# Editing a minibinder against the NgoFVII B3-like domain

How does a small helical protein hold on to a surface crowded with charged and polar groups? Each group it buries gives up water and needs a suitable partner in return. The site considered here mixes lysine, arginine and acidic side chains with hydroxyl groups and aromatic rings. It belongs to a bacterial protein containing the C-terminal B3-like DNA-binding domain of the type II restriction endonuclease NgoFVII.

Target sequence: MPKKGDYFIVSLTKSNLSWGTNRHTDSRDKIDGEAYISIPREKAVQFEIYNSNKGKEGIGYNEFNATSDDGLLKVTVKVAGSTKANDVYAKNLQTSGDLKKLGVWFNQINAAVGDRIEVHWISSTDIILTKI

Starting binder, 93 residues: MSPRERRAREAAELLEIARELFRVLGPAGGPISGAQAARIRELLAELARKSTDPRIRLDVEFVRDALAARNTGDVDFLIDELVYLAEKLVAQQ

Nothing was measured: all structures and outcomes here are computational predictions. Each trial edits the best design so far, called the incumbent, and is compared with it. Residues belong to the binder unless identified as the target's.

At the start, binder helix 4 lies against the site, with Asp74 among the target's hydroxyl groups, Asp76 and Asp80 beside its basic residues, and Phe77 on its aromatic rings. Helix 3 adds contacts, and the loop after helix 1 meets target Arg41.

1. R55M+D76E changes helices 3 and 4, and the variant ranks far lower than the starting design. Arg55 lay against target His24, whereas Met55 touches target Asn22 and Arg23. Glu76 keeps the aspartate's salt bridges to target Arg41 and Lys91, but Leu25 loses its hold on that arginine. The longer acid may disturb the arrangement there, although the methionine could also be responsible.

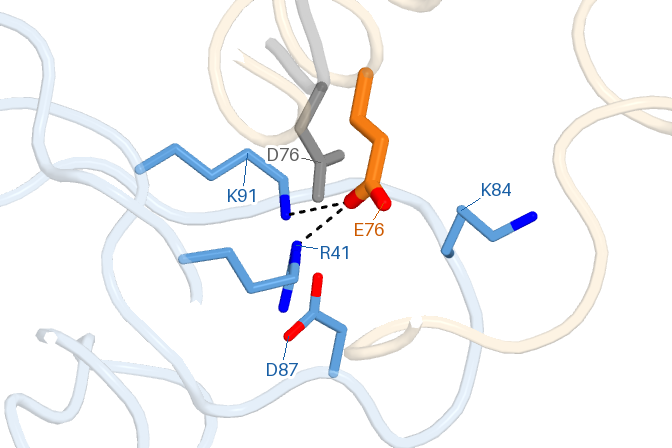
D76E is shown with target Arg41, Lys84, Asp87 and Lys91, with the old side chain gray, the new one orange and target residues blue. Each close-up shows one of several predicted models, with close polar atoms joined by dashes; the description keeps to bonds found in a majority of the models.

2. G73E+D76M, both in helix 4, is expected to give a much weaker binder. Gly73 sat just beside target Ser38 through Arg41, where a glutamate may not fit, and methionine cannot replace the salt bridges of Asp76. The variant cannot be placed reliably on the target, so both explanations are inferences from the incumbent.

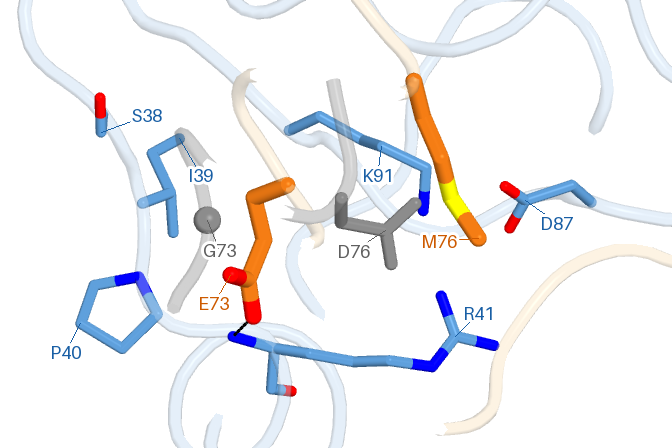
G73E+D76M is shown with target Ser38, Ile39, Pro40, Arg41 and Lys91.

3. With T72E+G73K, at the start of helix 4, the design ranks far lower. Thr72 rested on target Arg41 and hydrogen-bonded to its backbone; where the new side chains would lie is uncertain. Glycine has now given way to long side chains of either charge with similar results, which suggests a lack of room, though neither replacement was tested alone.

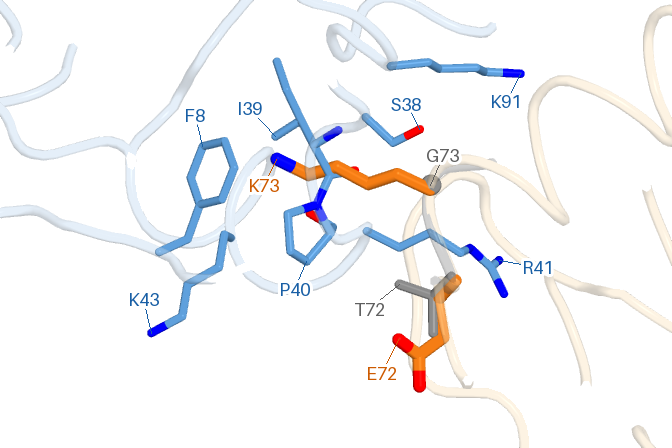
T72E+G73K is overlaid on the earlier design's pose, near target Ser38, Pro40, Arg41 and Lys91.

4. F77Y+K88M edits helix 4 and ranks far below the incumbent. Phe77 nestled against target Trp19, Tyr36 and Lys91, while Lys88 only grazed target Asp26. Tyrosine's added hydroxyl may be hard to accommodate among those rings, but the prediction offers no dependable arrangement in which to check this.

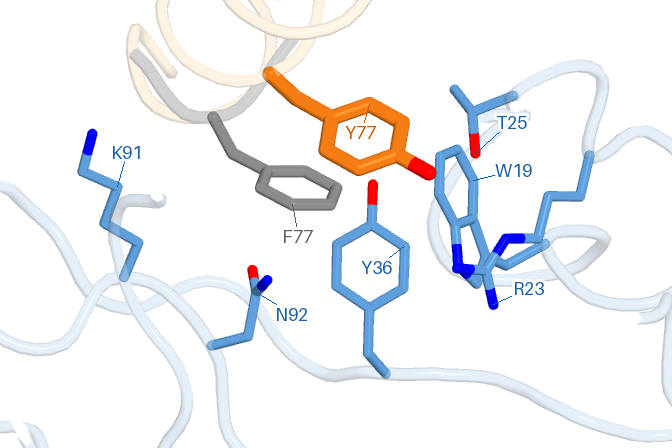
F77Y is overlaid on the earlier design's pose, near target Trp19, Tyr36, Lys91 and Asn92.

5. D76R alone is expected to make a far weaker binder. Asp76 paired with target Arg41 and Lys91, while the arginine variant finds no well-defined placement. Reversing the charge probably turns those attractions into repulsions, and nearby target Asp87 apparently cannot compensate. Here the effect can be assigned to position 76 itself.

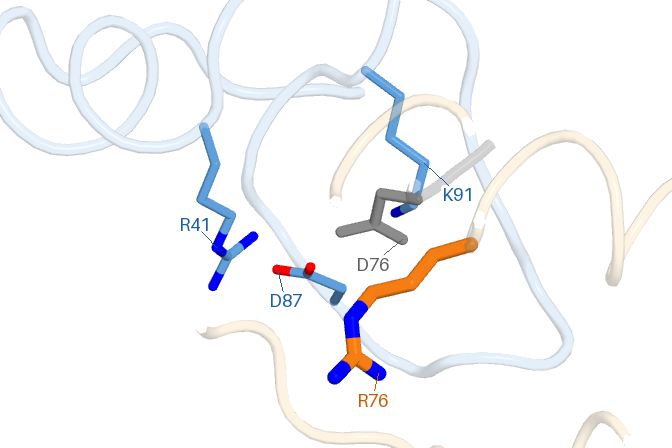
D76R is shown with target Arg41, Asp87 and Lys91.

6. D80Q+E81A, midway along helix 4, ranks much lower. Asp80 formed salt bridges with target Lys84 and Lys91 and a hydrogen bond with target Ser82, while Glu81 leaned on target Trp19. The new contacts are unresolved. Glutamine lacks the charge and alanine the reach of the original residues, and either difference could matter.

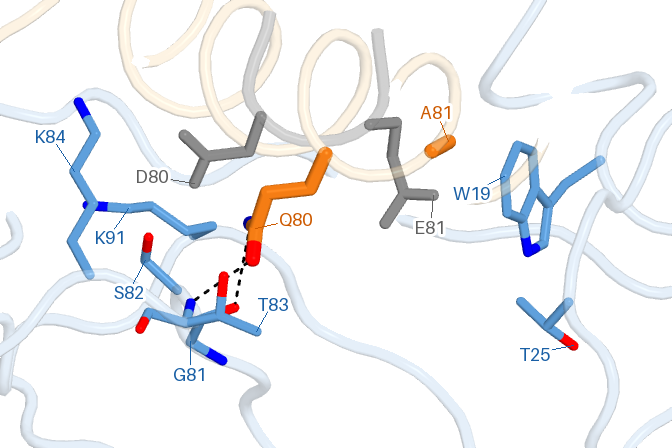
D80Q+E81A is shown with target Trp19, Ser82, Lys84 and Lys91.

7. L89K, near the end of helix 4, ranks higher and becomes the incumbent. Neither leucine nor lysine makes a lasting contact with the target, and elsewhere Asp65 stops resting against target Lys14. The contacts do not explain the gain.

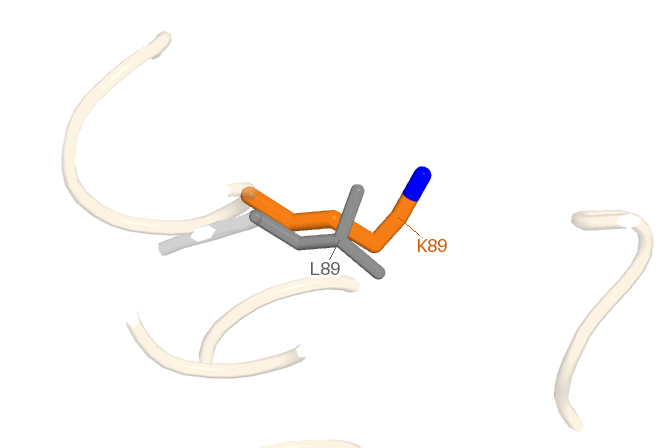
L89K is shown with no target residue close enough to be drawn.

8. G30Y+D76T edits the loop after helix 1 together with helix 4, and is expected to be a weaker binder than the L89K incumbent. Tyr30 lies against target Arg41 and Glu42, which glycine hardly reached. Thr76 still touches target Arg41 and Lys91 but forms no salt bridges. The added packing may be too little to repay the lost charge pairing.

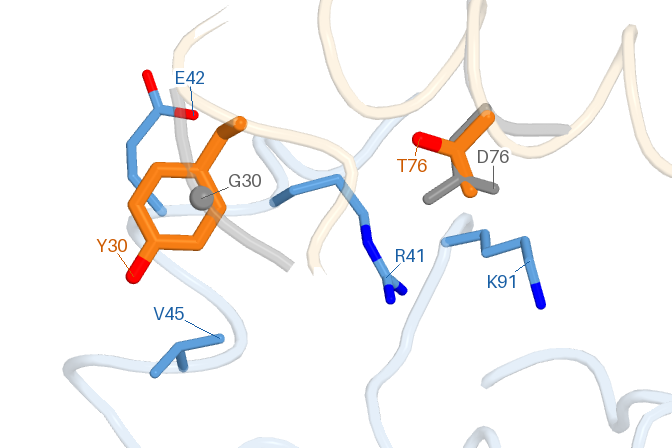
G30Y+D76T is shown with target Arg41, Glu42, Val45 and Lys91.

9. A28Q+G30K, both in that loop, is expected to be a stronger binder, and both edits are carried forward. Ala28 offered target Arg41 a backbone hydrogen bond. Gln28 instead fits against target Arg41, Tyr89 and Lys91 and hydrogen-bonds to the backbone of target Ala90. Lys30 bonds to the arginine through its own backbone, and Ile32 gains contact with it too. A more closely fitted loop plausibly outweighs the loss of the salt bridge from Asp76 to target Lys91, but the credit belongs to the pair.

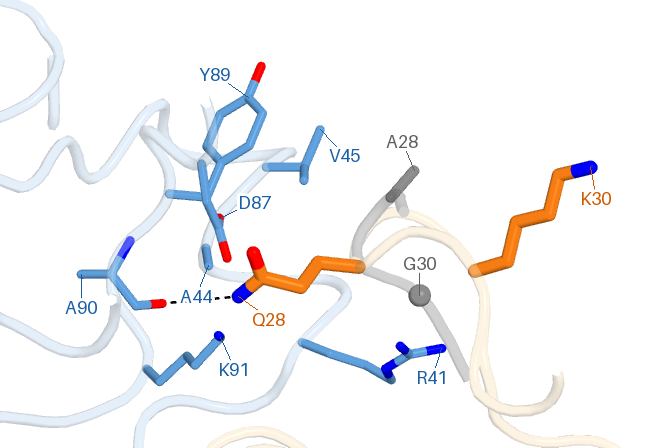
A28Q+G30K is shown with the old binder overlaid on the new pose, near target Arg41, Tyr89, Ala90 and Lys91.

10. L58F+D80N, in helices 3 and 4, ranks far lower than the new incumbent. Leu58 touched target Asn22, whereas Phe58 meets target His24. Asn80 loses the salt bridges to target Lys84 and Lys91 and scarcely engages the surface. As with glutamine in trial 6, a neutral amide seems a poor substitute for this acid, although each came with another edit.

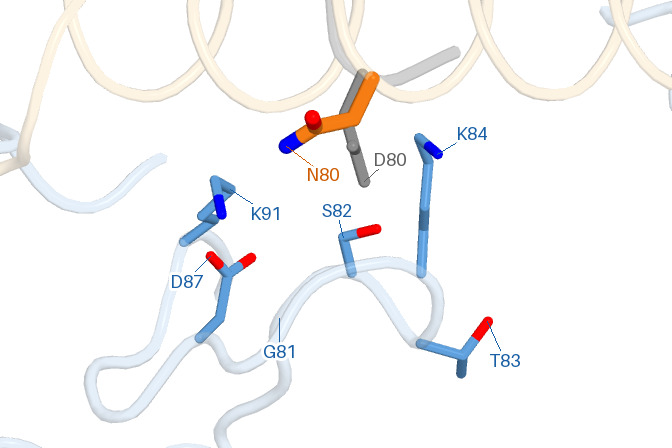
D80N is shown with target Ser82, Lys84, Asp87 and Lys91.

11. G29L+E81L puts leucines in the loop and helix 4, and the result ranks lower. Leu29 settles on target Val45, which glycine only brushed, and Leu81 keeps the contact with target Trp19 while adding target His24. However, the backbones of Leu25 and Gly26 lose their hydrogen bonds to target Arg41. Glycine may permit a loop shape that is worth more than the extra nonpolar contact.

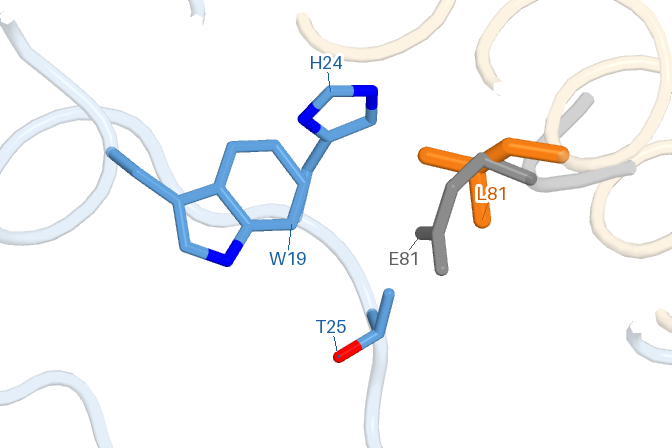
E81L is shown with target Trp19, His24 and Thr25.

12. I32L, in the loop, leaves the ranking essentially unchanged, so the incumbent keeps Ile32. Both isomers rest against target Arg41, although Leu25 no longer does so in the variant. This position seems to accept either branching pattern.

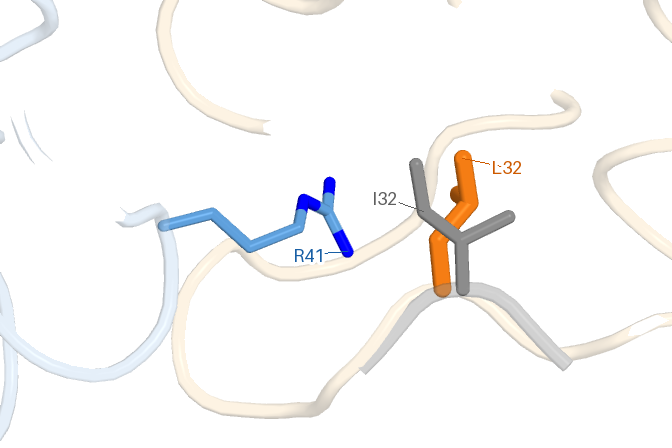
I32L is shown with target Arg41.

13. F22W+Q28H, in helix 1 and the loop, is expected to be a weaker binder. Trp22 contacts target Lys84 as phenylalanine did. His28 retains target Tyr89 but gives up glutamine's contacts with target Arg41, Ala90 and Lys91. A rigid ring probably cannot follow the flexible amide's path, and the return of the salt bridge from Asp76 to target Lys91 does not rescue the pair.

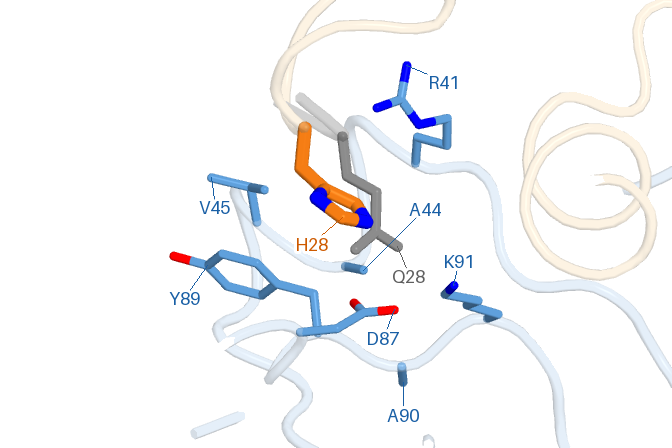
Q28H is shown with target Arg41, Tyr89, Ala90 and Lys91.

14. D59L+T72D, in helices 3 and 4, ranks higher, and both edits join the incumbent. Asp59 hydrogen-bonded to target His24; Leu59 lies against target Trp19 and His24, offering their rings a nonpolar partner. Asp72 keeps threonine's contacts with target Arg41 and adds a negative charge nearby. Asp74 also gains contacts with target Thr13 and Ser38, and Asp76 again pairs with target Lys91. Either edit could drive the gain. An acid is evidently tolerated at 72, so trial 3 more likely suffered from glutamate's length or from G73K.

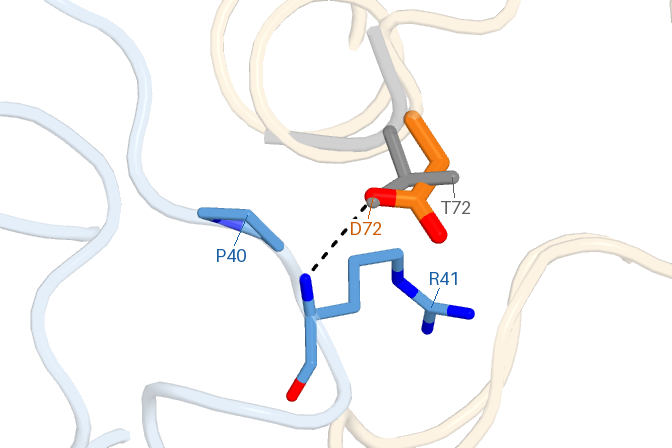
T72D is shown with target Pro40 and Arg41.

15. With Q28D+D74Y, in the loop and helix 4, the design is expected to be a far weaker binder. No trustworthy bound arrangement emerges. Asp74 hydrogen-bonded to target Thr13, Ser15, Tyr36 and Ser38, a cluster suited to a compact carboxylate and probably too tight for tyrosine. Asp28 may also be too short to reproduce glutamine's contacts.

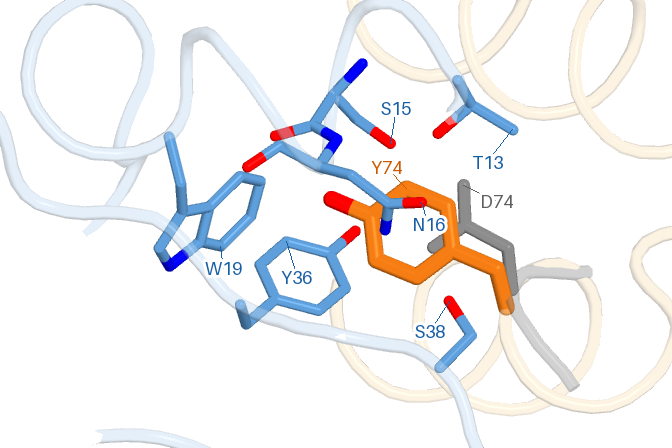
D74Y is overlaid on the earlier design's pose, near target Thr13, Ser15, Tyr36 and Ser38.

16. F77H+L78F changes neighbours in helix 4 and ranks far lower. His77 only skims target Trp19 and Tyr36, where phenylalanine sat closely, while Phe78 keeps leucine's contacts with target Ser15 and Trp19. Gln28, Lys30 and Phe62 also lose contacts. Together with trial 4, this suggests that position 77 prefers a wholly nonpolar ring, though neither trial isolates it.

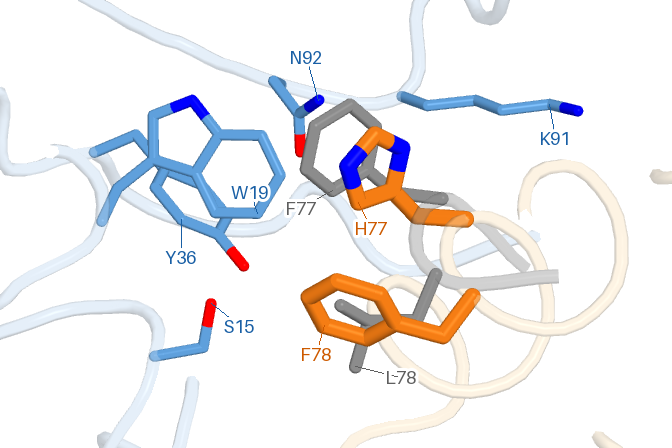
F77H+L78F is shown with target Ser15, Trp19, Tyr36 and Asn92.

The best design overall is the incumbent from trial 14, carrying A28Q+G30K+D59L+T72D+L89K. It ranks far higher than the start, and its interface is predicted with confidence.

Final sequence: MSPRERRAREAAELLEIARELFRVLGPQGKPISGAQAARIRELLAELARKSTDPRIRLLVEFVRDALAARNDGDVDFLIDELVYLAEKKVAQQ

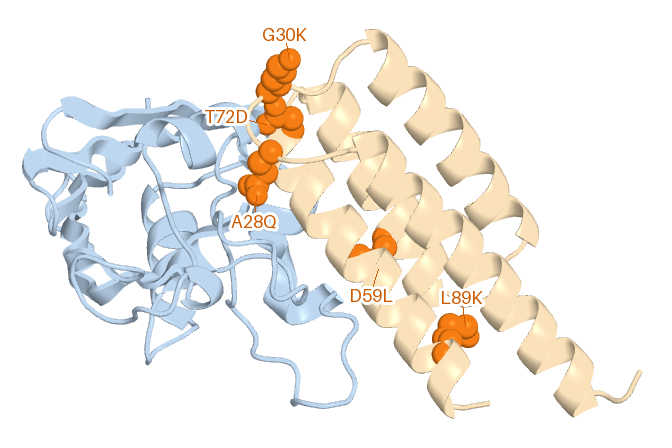
The final complex is shown with the target pale blue, the binder pale orange and the side chains that differ from the start as orange spheres.

Against this target, the predictions favor short acids along helix 4: Asp74 for the target's hydroxyl cluster, Asp76 between target Arg41 and Lys91, and Asp80 beside that lysine. Of these, only Asp76 was tested alone. Around target Trp19 they favor nonpolar side chains, namely Phe77, Leu78 and Leu59, the last introduced together with Asp72. They also favor a loop that offers backbone hydrogen bonds to target Arg41, with a flexible amide at 28 reaching target Ala90.

The clearest thing to avoid is a positive charge at 76. Paired edits also argue against lengthening or neutralizing that acid, neutralizing Asp80, placing large side chains at 73 or 74, and using a polar ring at 77. Added bulk in the loop is not predicted to pay when salt bridges or backbone hydrogen bonds to target Arg41 are lost along with it.